Mutating a minibinder against a Pseudomonadota FAD-binding oxidoreductase

The binder covers a surface made of one helix and the loops beside it, where nonpolar side chains and prolines lie among polar and acidic groups. This surface belongs to an FAD-binding oxidoreductase from Pseudomonadota, and the 67-residue minibinder meets it with helices 1 and 3. Every structure and binding outcome described here is computed, not measured.

Target sequence: MMMRILLAIGLAGFFVPSNANSLQKLAPFSTDGCSLFPNGTPEKPNLWLHCCKAHDLDYWQGGTRAQRLLSDLKLQQCVADTGQAEIAILMFNGVRVGGSPALPTPFRWGYGWPFSKKYGELTAIERYQIKQLFPAKYLVQ

Starting binder sequence: MELILYVLEEMAKRLDEKYGDNPDARRFKERIEKLVERIKKKDISESEIRKELIIVIAFFFIRYYLQ

Predicted complex (target, then binder):
């Protein structure tokens, strides 16, 4: 009873009913390309690097489980479009296993946020942070 | 098939360069190297390669990040 009164006053701050996402800070975007995978073929060593960077932008932002699947499928399609359908399948399977937000890696789904953030719809506050920190050089028209 | 070998060999190299002091990364490198040998001997199907790579990746992440 008294704790509900304190929440109504809002001055204590100790029992803010908002989830941890309202307090989480997005880190600046960073990318290491395709991570453990090569960025292309011997003849074209950066052939699918752009696919990995686009995928990293999605992973940095995070979101729902369905959004991760869509991002991974976009990676597969992007790599396949370079003519490398077998590599695309390999990379897709790799990120399905290795990209889980449950793994504390620098390339996990939602890696721009603290590890405590898992799957979930991005809130308005989170989308605002993404917009503010979105790297201008990846805003391709 | 030769591009898949290149990719696997590059992964083994990157594991060694980034994580060469880690015993789990060395085990991953060894598992990738065994997979490369099976592919060269034509002792493995494409679906088996995908399955083995999923296993290798899963073992790497589980063991590397459980410290």
């Amino acid at each position: 009873m008294m704790m509900r009164i304190l929440l109504a006053i809002g001055l204590a701050g100790f029992f803010v009913p908002s989830n941890a996402n309202s307090l989480q800070k997005l880190a600046p975007f960073s990318t290491d390309g395709c991570s453990l995978f090569p960025n292309g073929t011997p003849e074209k060593p950066n052939l699918w690097l752009h696919c990995c960077k686009a995928h990293d932008l999605d992973y940095w932002q995070g979101g729902t489980r369905a959004q991760r699947l869509l991002s991974d499928l976009k990676l597969q399609q992007c790599v396949a479009d370079t003519g490398q359908a077998e590599i695309a399948i390999l990379m897709f399977n790799g990120v399905r296993v290795g990209g889980s937000p449950a793994l504390p890696t620098p390339f996990r789904w939602g890696y721009g946020w603290p590890f405590s953030k898992k799957y979930g719809e991005l809130t308005a506050i989170e989308r605002y942070q993404i917009k503010q920190l979105f790297p201008a050089k990846y805003l391709v028209q | 098939m030769e591009l898949i070998l290149y990719v696997l060999e590059e992964m083994a190299k990157r594991l060694d360069e980034k994580y060469g002091d880690n015993p789990d990364a060395r085990r991953f490198k060894e598992r990738i190297e065994k997979l490369v040998e099976r592919i060269k001997k034509k002792d493995i199907s494409e679906s088996e390669i995908r399955k083995e790579l999923i296993i290798v990746i899963a073992f790497f992440f589980i063991r590397y990040y459980l410290q």

Mutations are always in the binder. Each mutant is made from, and compared with, the best design so far, called the parent.

1. I54K/A58F is predicted to be tolerated, with no net gain. On helix 3, lysine gives up most of the isoleucine's contact with target N93 and V97, while phenylalanine rests against V97, which alanine only grazed. The two effects may offset each other, and the starting design remains the parent.

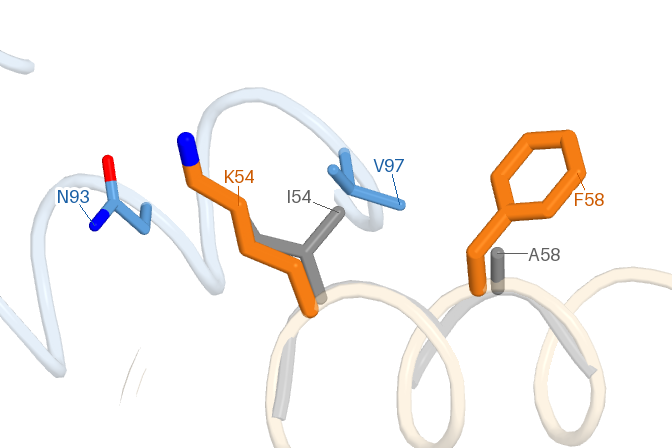
I54K/A58F beside target N93 and V97, with old side chains gray, new ones orange and target residues blue. Throughout, dashed lines are the polar contacts of just the one model drawn; only those that persist from model to model count as bonds in the text.

2. M1R/V7E is expected to hurt badly. The mutant cannot be placed reliably on the target. In the parent, M1 makes no lasting contact, whereas V7 on helix 1 lies against target P38 and I87, so a charge in that nonpolar site is the likelier cause.

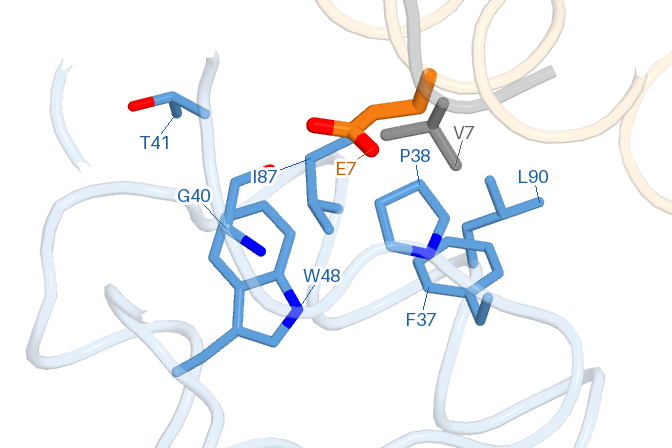
V7E among target F37, P38, I87 and L90.

3. Y6W/L15I/A58F leaves predicted affinity about the same. Tryptophan keeps the tyrosine's contacts with target P38, T41 and P42 and adds G40, isoleucine replaces leucine against target L36, and phenylalanine again reaches V97. The extra coverage brings no evident benefit, and none of these mutations is kept.

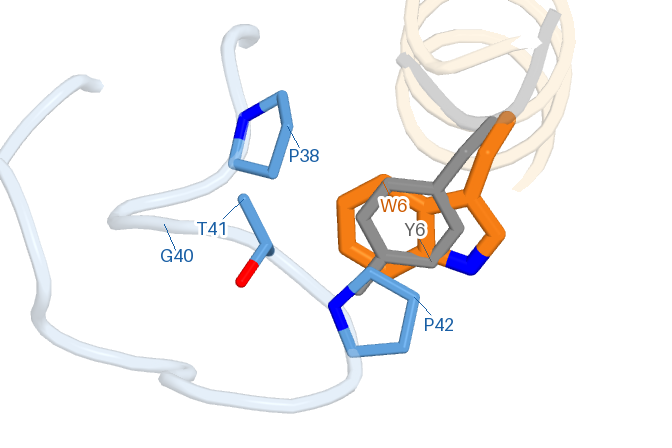
Y6W beside target P38, G40, T41 and P42.

4. E10Q is predicted to be neutral. Glutamate and glutamine both lie against target P38 from helix 1, which suggests that this contact does not need the charge. The parent stands.

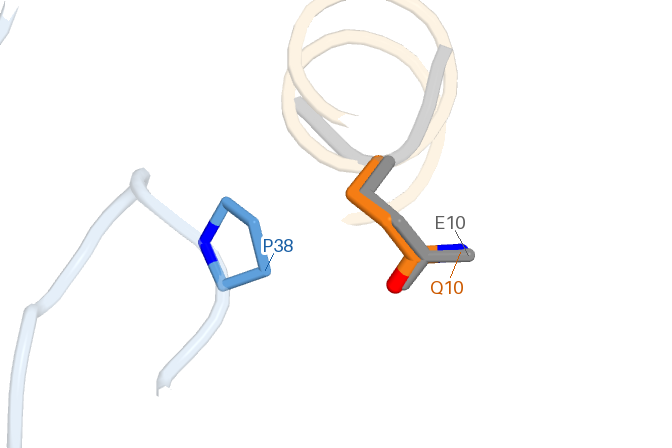
E10Q beside target P38.

5. With L3Y/E46K/F61Y, predicted affinity hardly moves. Binder Y3 keeps target T41 and Q84, trading I87 for P42 and a hydrogen bond to E43. Lysine at 46 removes a negative charge next to target E86 but scarcely reaches that residue. Binder Y61 retains target G98 and F107 and loses L103 and T105, while binder L66 picks up L103. Gains and losses may cancel, and the mutant is set aside.

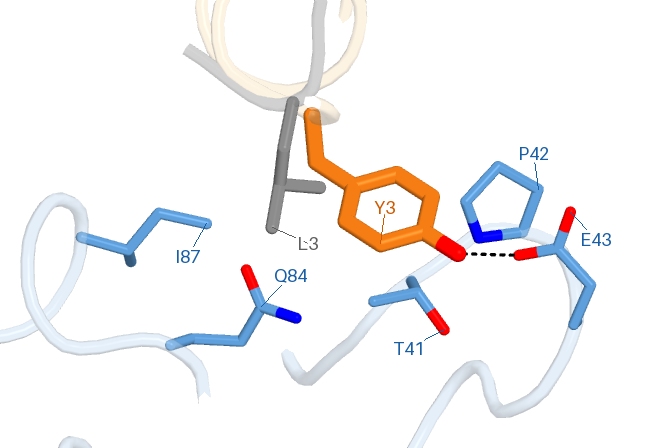
L3Y with target T41, P42, E43, Q84 and I87.

6. E46F/I54K/Y65F is predicted to stabilize the complex greatly and becomes the parent. All three positions are on helix 3. Where glutamate faced the like charge of target E86, binder F46 lies across E86, I89 and L90. Binder K54 maintains contact with target N93 and V97, and F65 adds target P106 to P104 and T105. Replacing repulsion with nonpolar packing at 46 is a plausible explanation, although no mutation here is tested alone.

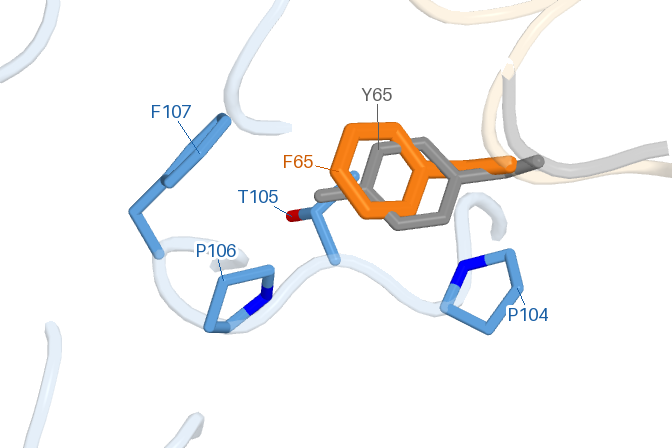
Y65F beside target P104, T105, P106 and F107.

7. Y6L/L15V/F28G decreases predicted affinity sharply and is discarded. Leucine at 6 reaches only target P42, losing the ring's contacts with P38 and T41, while valine at 15 still meets target L36. Binder F28 only brushed L36, but glycine there may loosen helix 2 and the fold. Either the lost coverage or a weaker scaffold could be responsible.

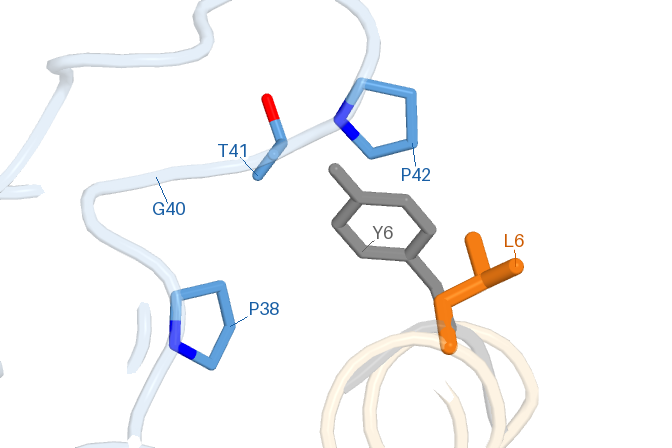
Y6L beside target P38, G40, T41 and P42.

8. R50Q is expected to help and is carried forward. Like arginine, glutamine on helix 3 rests on target I89, but it also forms a hydrogen bond to N93. The gain belongs to this single mutation, probably because the shorter, neutral side chain pairs well with the asparagine amide.

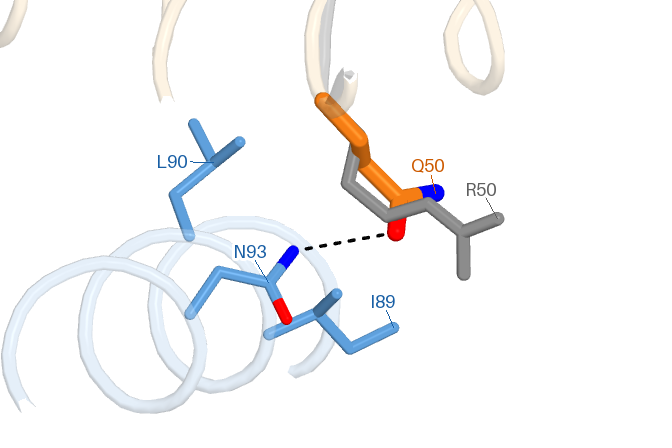
R50Q with target I89, L90 and N93.

9. I4V is predicted to be tolerated, without advantage. In the current parent, this helix 1 residue touches target E86 and L90, and valine does the same. The extra carbon appears dispensable, though isoleucine stays.

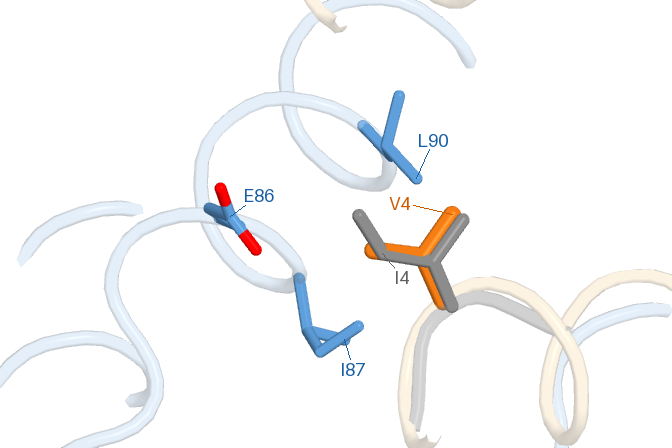
I4V with target E86, I87 and L90.

10. For R14N, predicted affinity is essentially unchanged. Arginine on helix 1 lies over target L36 and F37 and hydrogen-bonds to the backbone of S35 and F37. Asparagine touches L36 and bonds to its backbone instead. The loop seems to accept either arrangement, and the parent is retained.

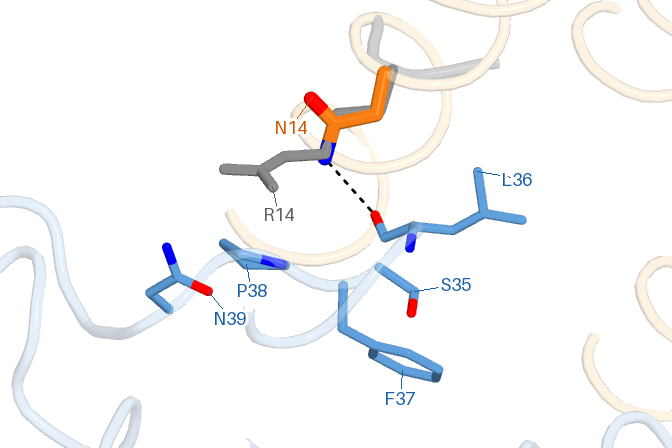
R14N along the target loop from S35 to N39.

11. Y6A/F46Q is predicted to be severely damaging and is rejected. No dependable bound arrangement emerges. Alanine removes the ring that covered target P38, T41 and P42, and glutamine replaces the one beside I89 and L90 with a polar group. Lost packing is the probable cause, but the two contributions cannot be separated.

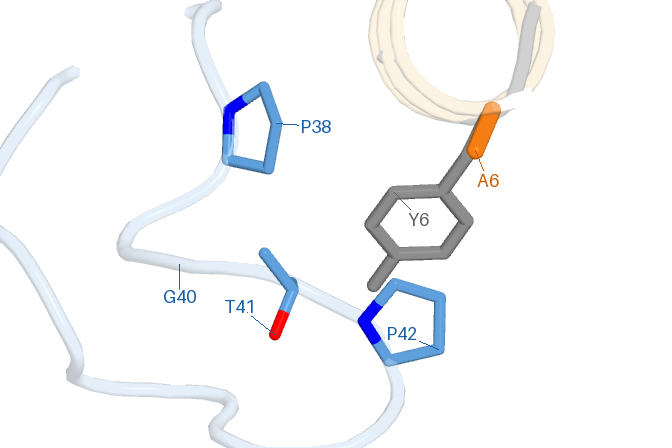
Y6A beside target P38, G40, T41 and P42.

12. K18R is expected neither to help nor to hurt. Arginine preserves the salt bridge from helix 1 to target D32 and adds a hydrogen bond to the S35 backbone. Competition with water may make that bond worth little, and lysine remains.

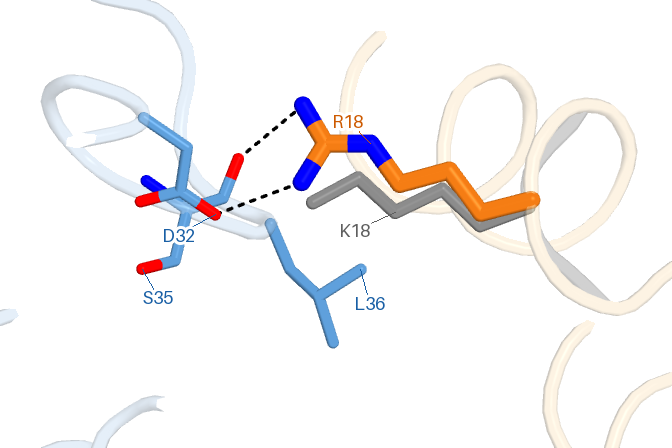
K18R with target D32, S35 and L36.

13. V7I/F46V is predicted to destabilize the complex strongly, so the parent stands. Isoleucine at 7 keeps target F37 and P38 but exchanges I87 for W48. Valine at 46 touches only target E86, losing I89 and L90, and binder I4 also loses L90. Nonpolar character without reach may be insufficient at 46, though crowding at 7 could contribute.

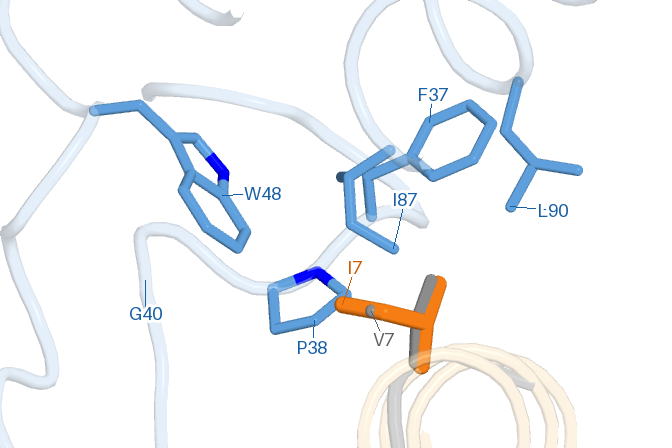
V7I among target F37, P38, W48 and I87.

14. R14Q/L15K/K18M makes little difference to predicted affinity and is not kept. Glutamine loses the backbone hydrogen bonds to target S35 and F37, and methionine loses the D32 salt bridge. Lysine at 15 still leans on target L36, which binder M11 and I57 now also touch. Either those polar contacts contribute little, or the new packing compensates.

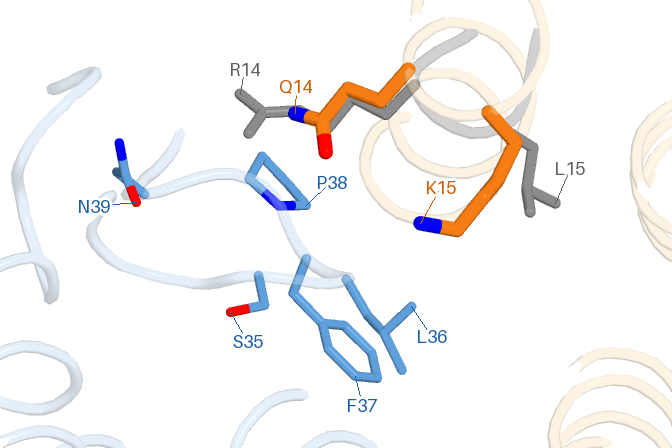
R14Q/L15K along the target loop from S35 to N39.

15. With L3D/F46D, predicted affinity decreases steeply, and the mutant is dropped. It has no convincing position on the target. In the parent, L3 covers target T41, Q84 and I87, and F46 covers target E86, I89 and L90. Short, charged aspartates probably suit neither patch, and the one at 46 would restore a like charge near E86.

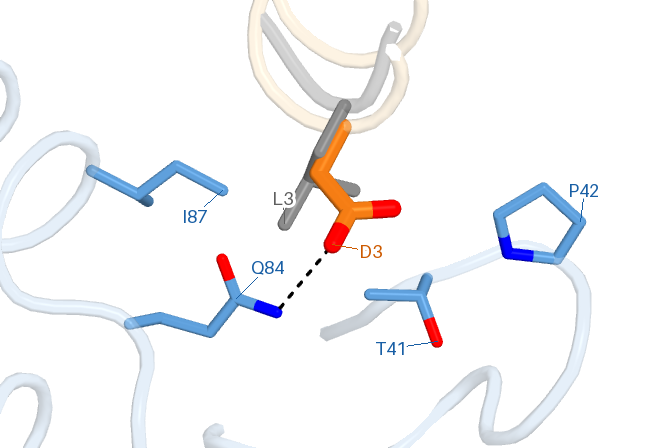
L3D with target T41, P42, Q84 and I87.

16. M11I/D16L is predicted to be advantageous and becomes the parent. On helix 1, isoleucine touches target L36 as well as the F37 that methionine met, while binder R14 loses its hydrogen bonds to the target backbone. Position 16 has no lasting target contact before or after, so contacts cannot explain any part it plays. Wider packing at 11 may account for the gain, as may leucine's greater preference for a helix.

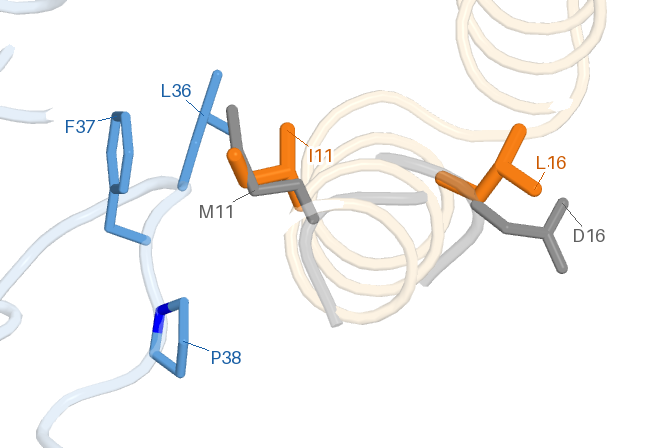
M11I/D16L shown with target L36, F37 and P38.

17. E10P/L15M is expected to hurt a great deal and is not adopted. Proline loses the glutamate's contact with target P38, while methionine stays on L36. Elsewhere, binder R14 leaves target F37, and binder F61 shifts from target L36 to L103 and T105. Proline lacks a backbone amide hydrogen and may distort helix 1, which would fit the tolerance of glutamine at the same position.

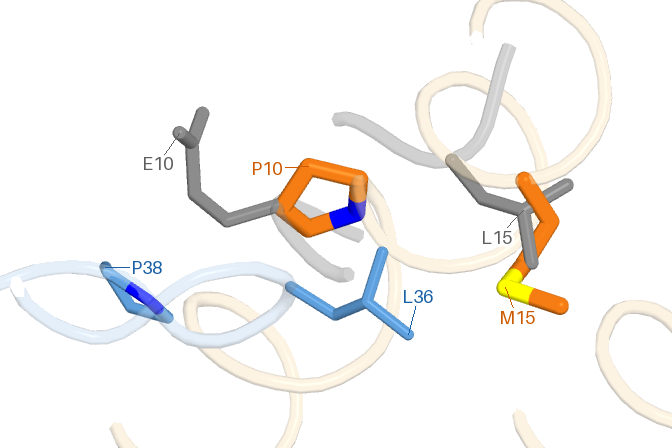
E10P/L15M beside target L36 and P38.

The best design is mutant 16, which carries M11I/D16L/E46F/R50Q/I54K/Y65F relative to the start. Its predicted binding is far better than that of the starting design, and its interface is modelled with confidence.

Final binder sequence: MELILYVLEEIAKRLLEKYGDNPDARRFKERIEKLVERIKKKDISFSEIQKELKIVIAFFFIRYFLQ

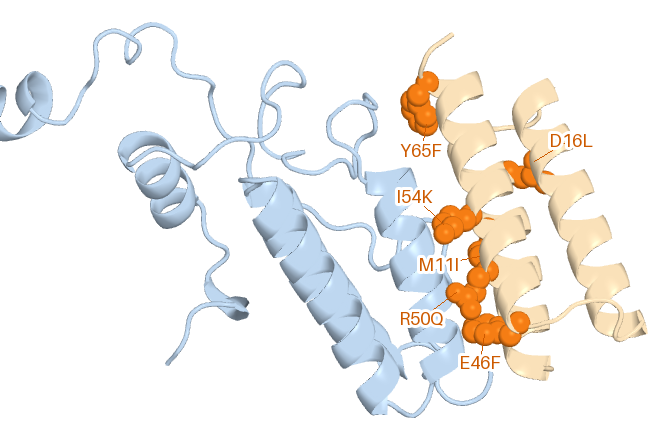
The whole final complex, with the target pale blue, the binder pale orange and side chains that differ from the start as orange spheres.

The predictions favor broad nonpolar coverage of this target. On binder helix 3, they favor a large hydrophobic residue such as phenylalanine at 46, over target I89 and L90, and glutamine at 50 to bond with target N93. Binder L53, K54 and I57 continue along the target helix, and aromatic rings at 61 and 65 meet the loop around target P104 to F107.

On binder helix 1, the favored pattern is aliphatic residues at 3, 4 and 7, an aromatic ring at 6 over target P38 to P42, and isoleucine at 11 against target L36 and F37, together with leucine at 16. The polar contacts of binder positions 14 and 18 appear replaceable. The changes to avoid, all inferred from combined mutations, are acidic residues at 3, 7 or 46, small replacements for the rings at 6 and 46, and proline or glycine within the helices.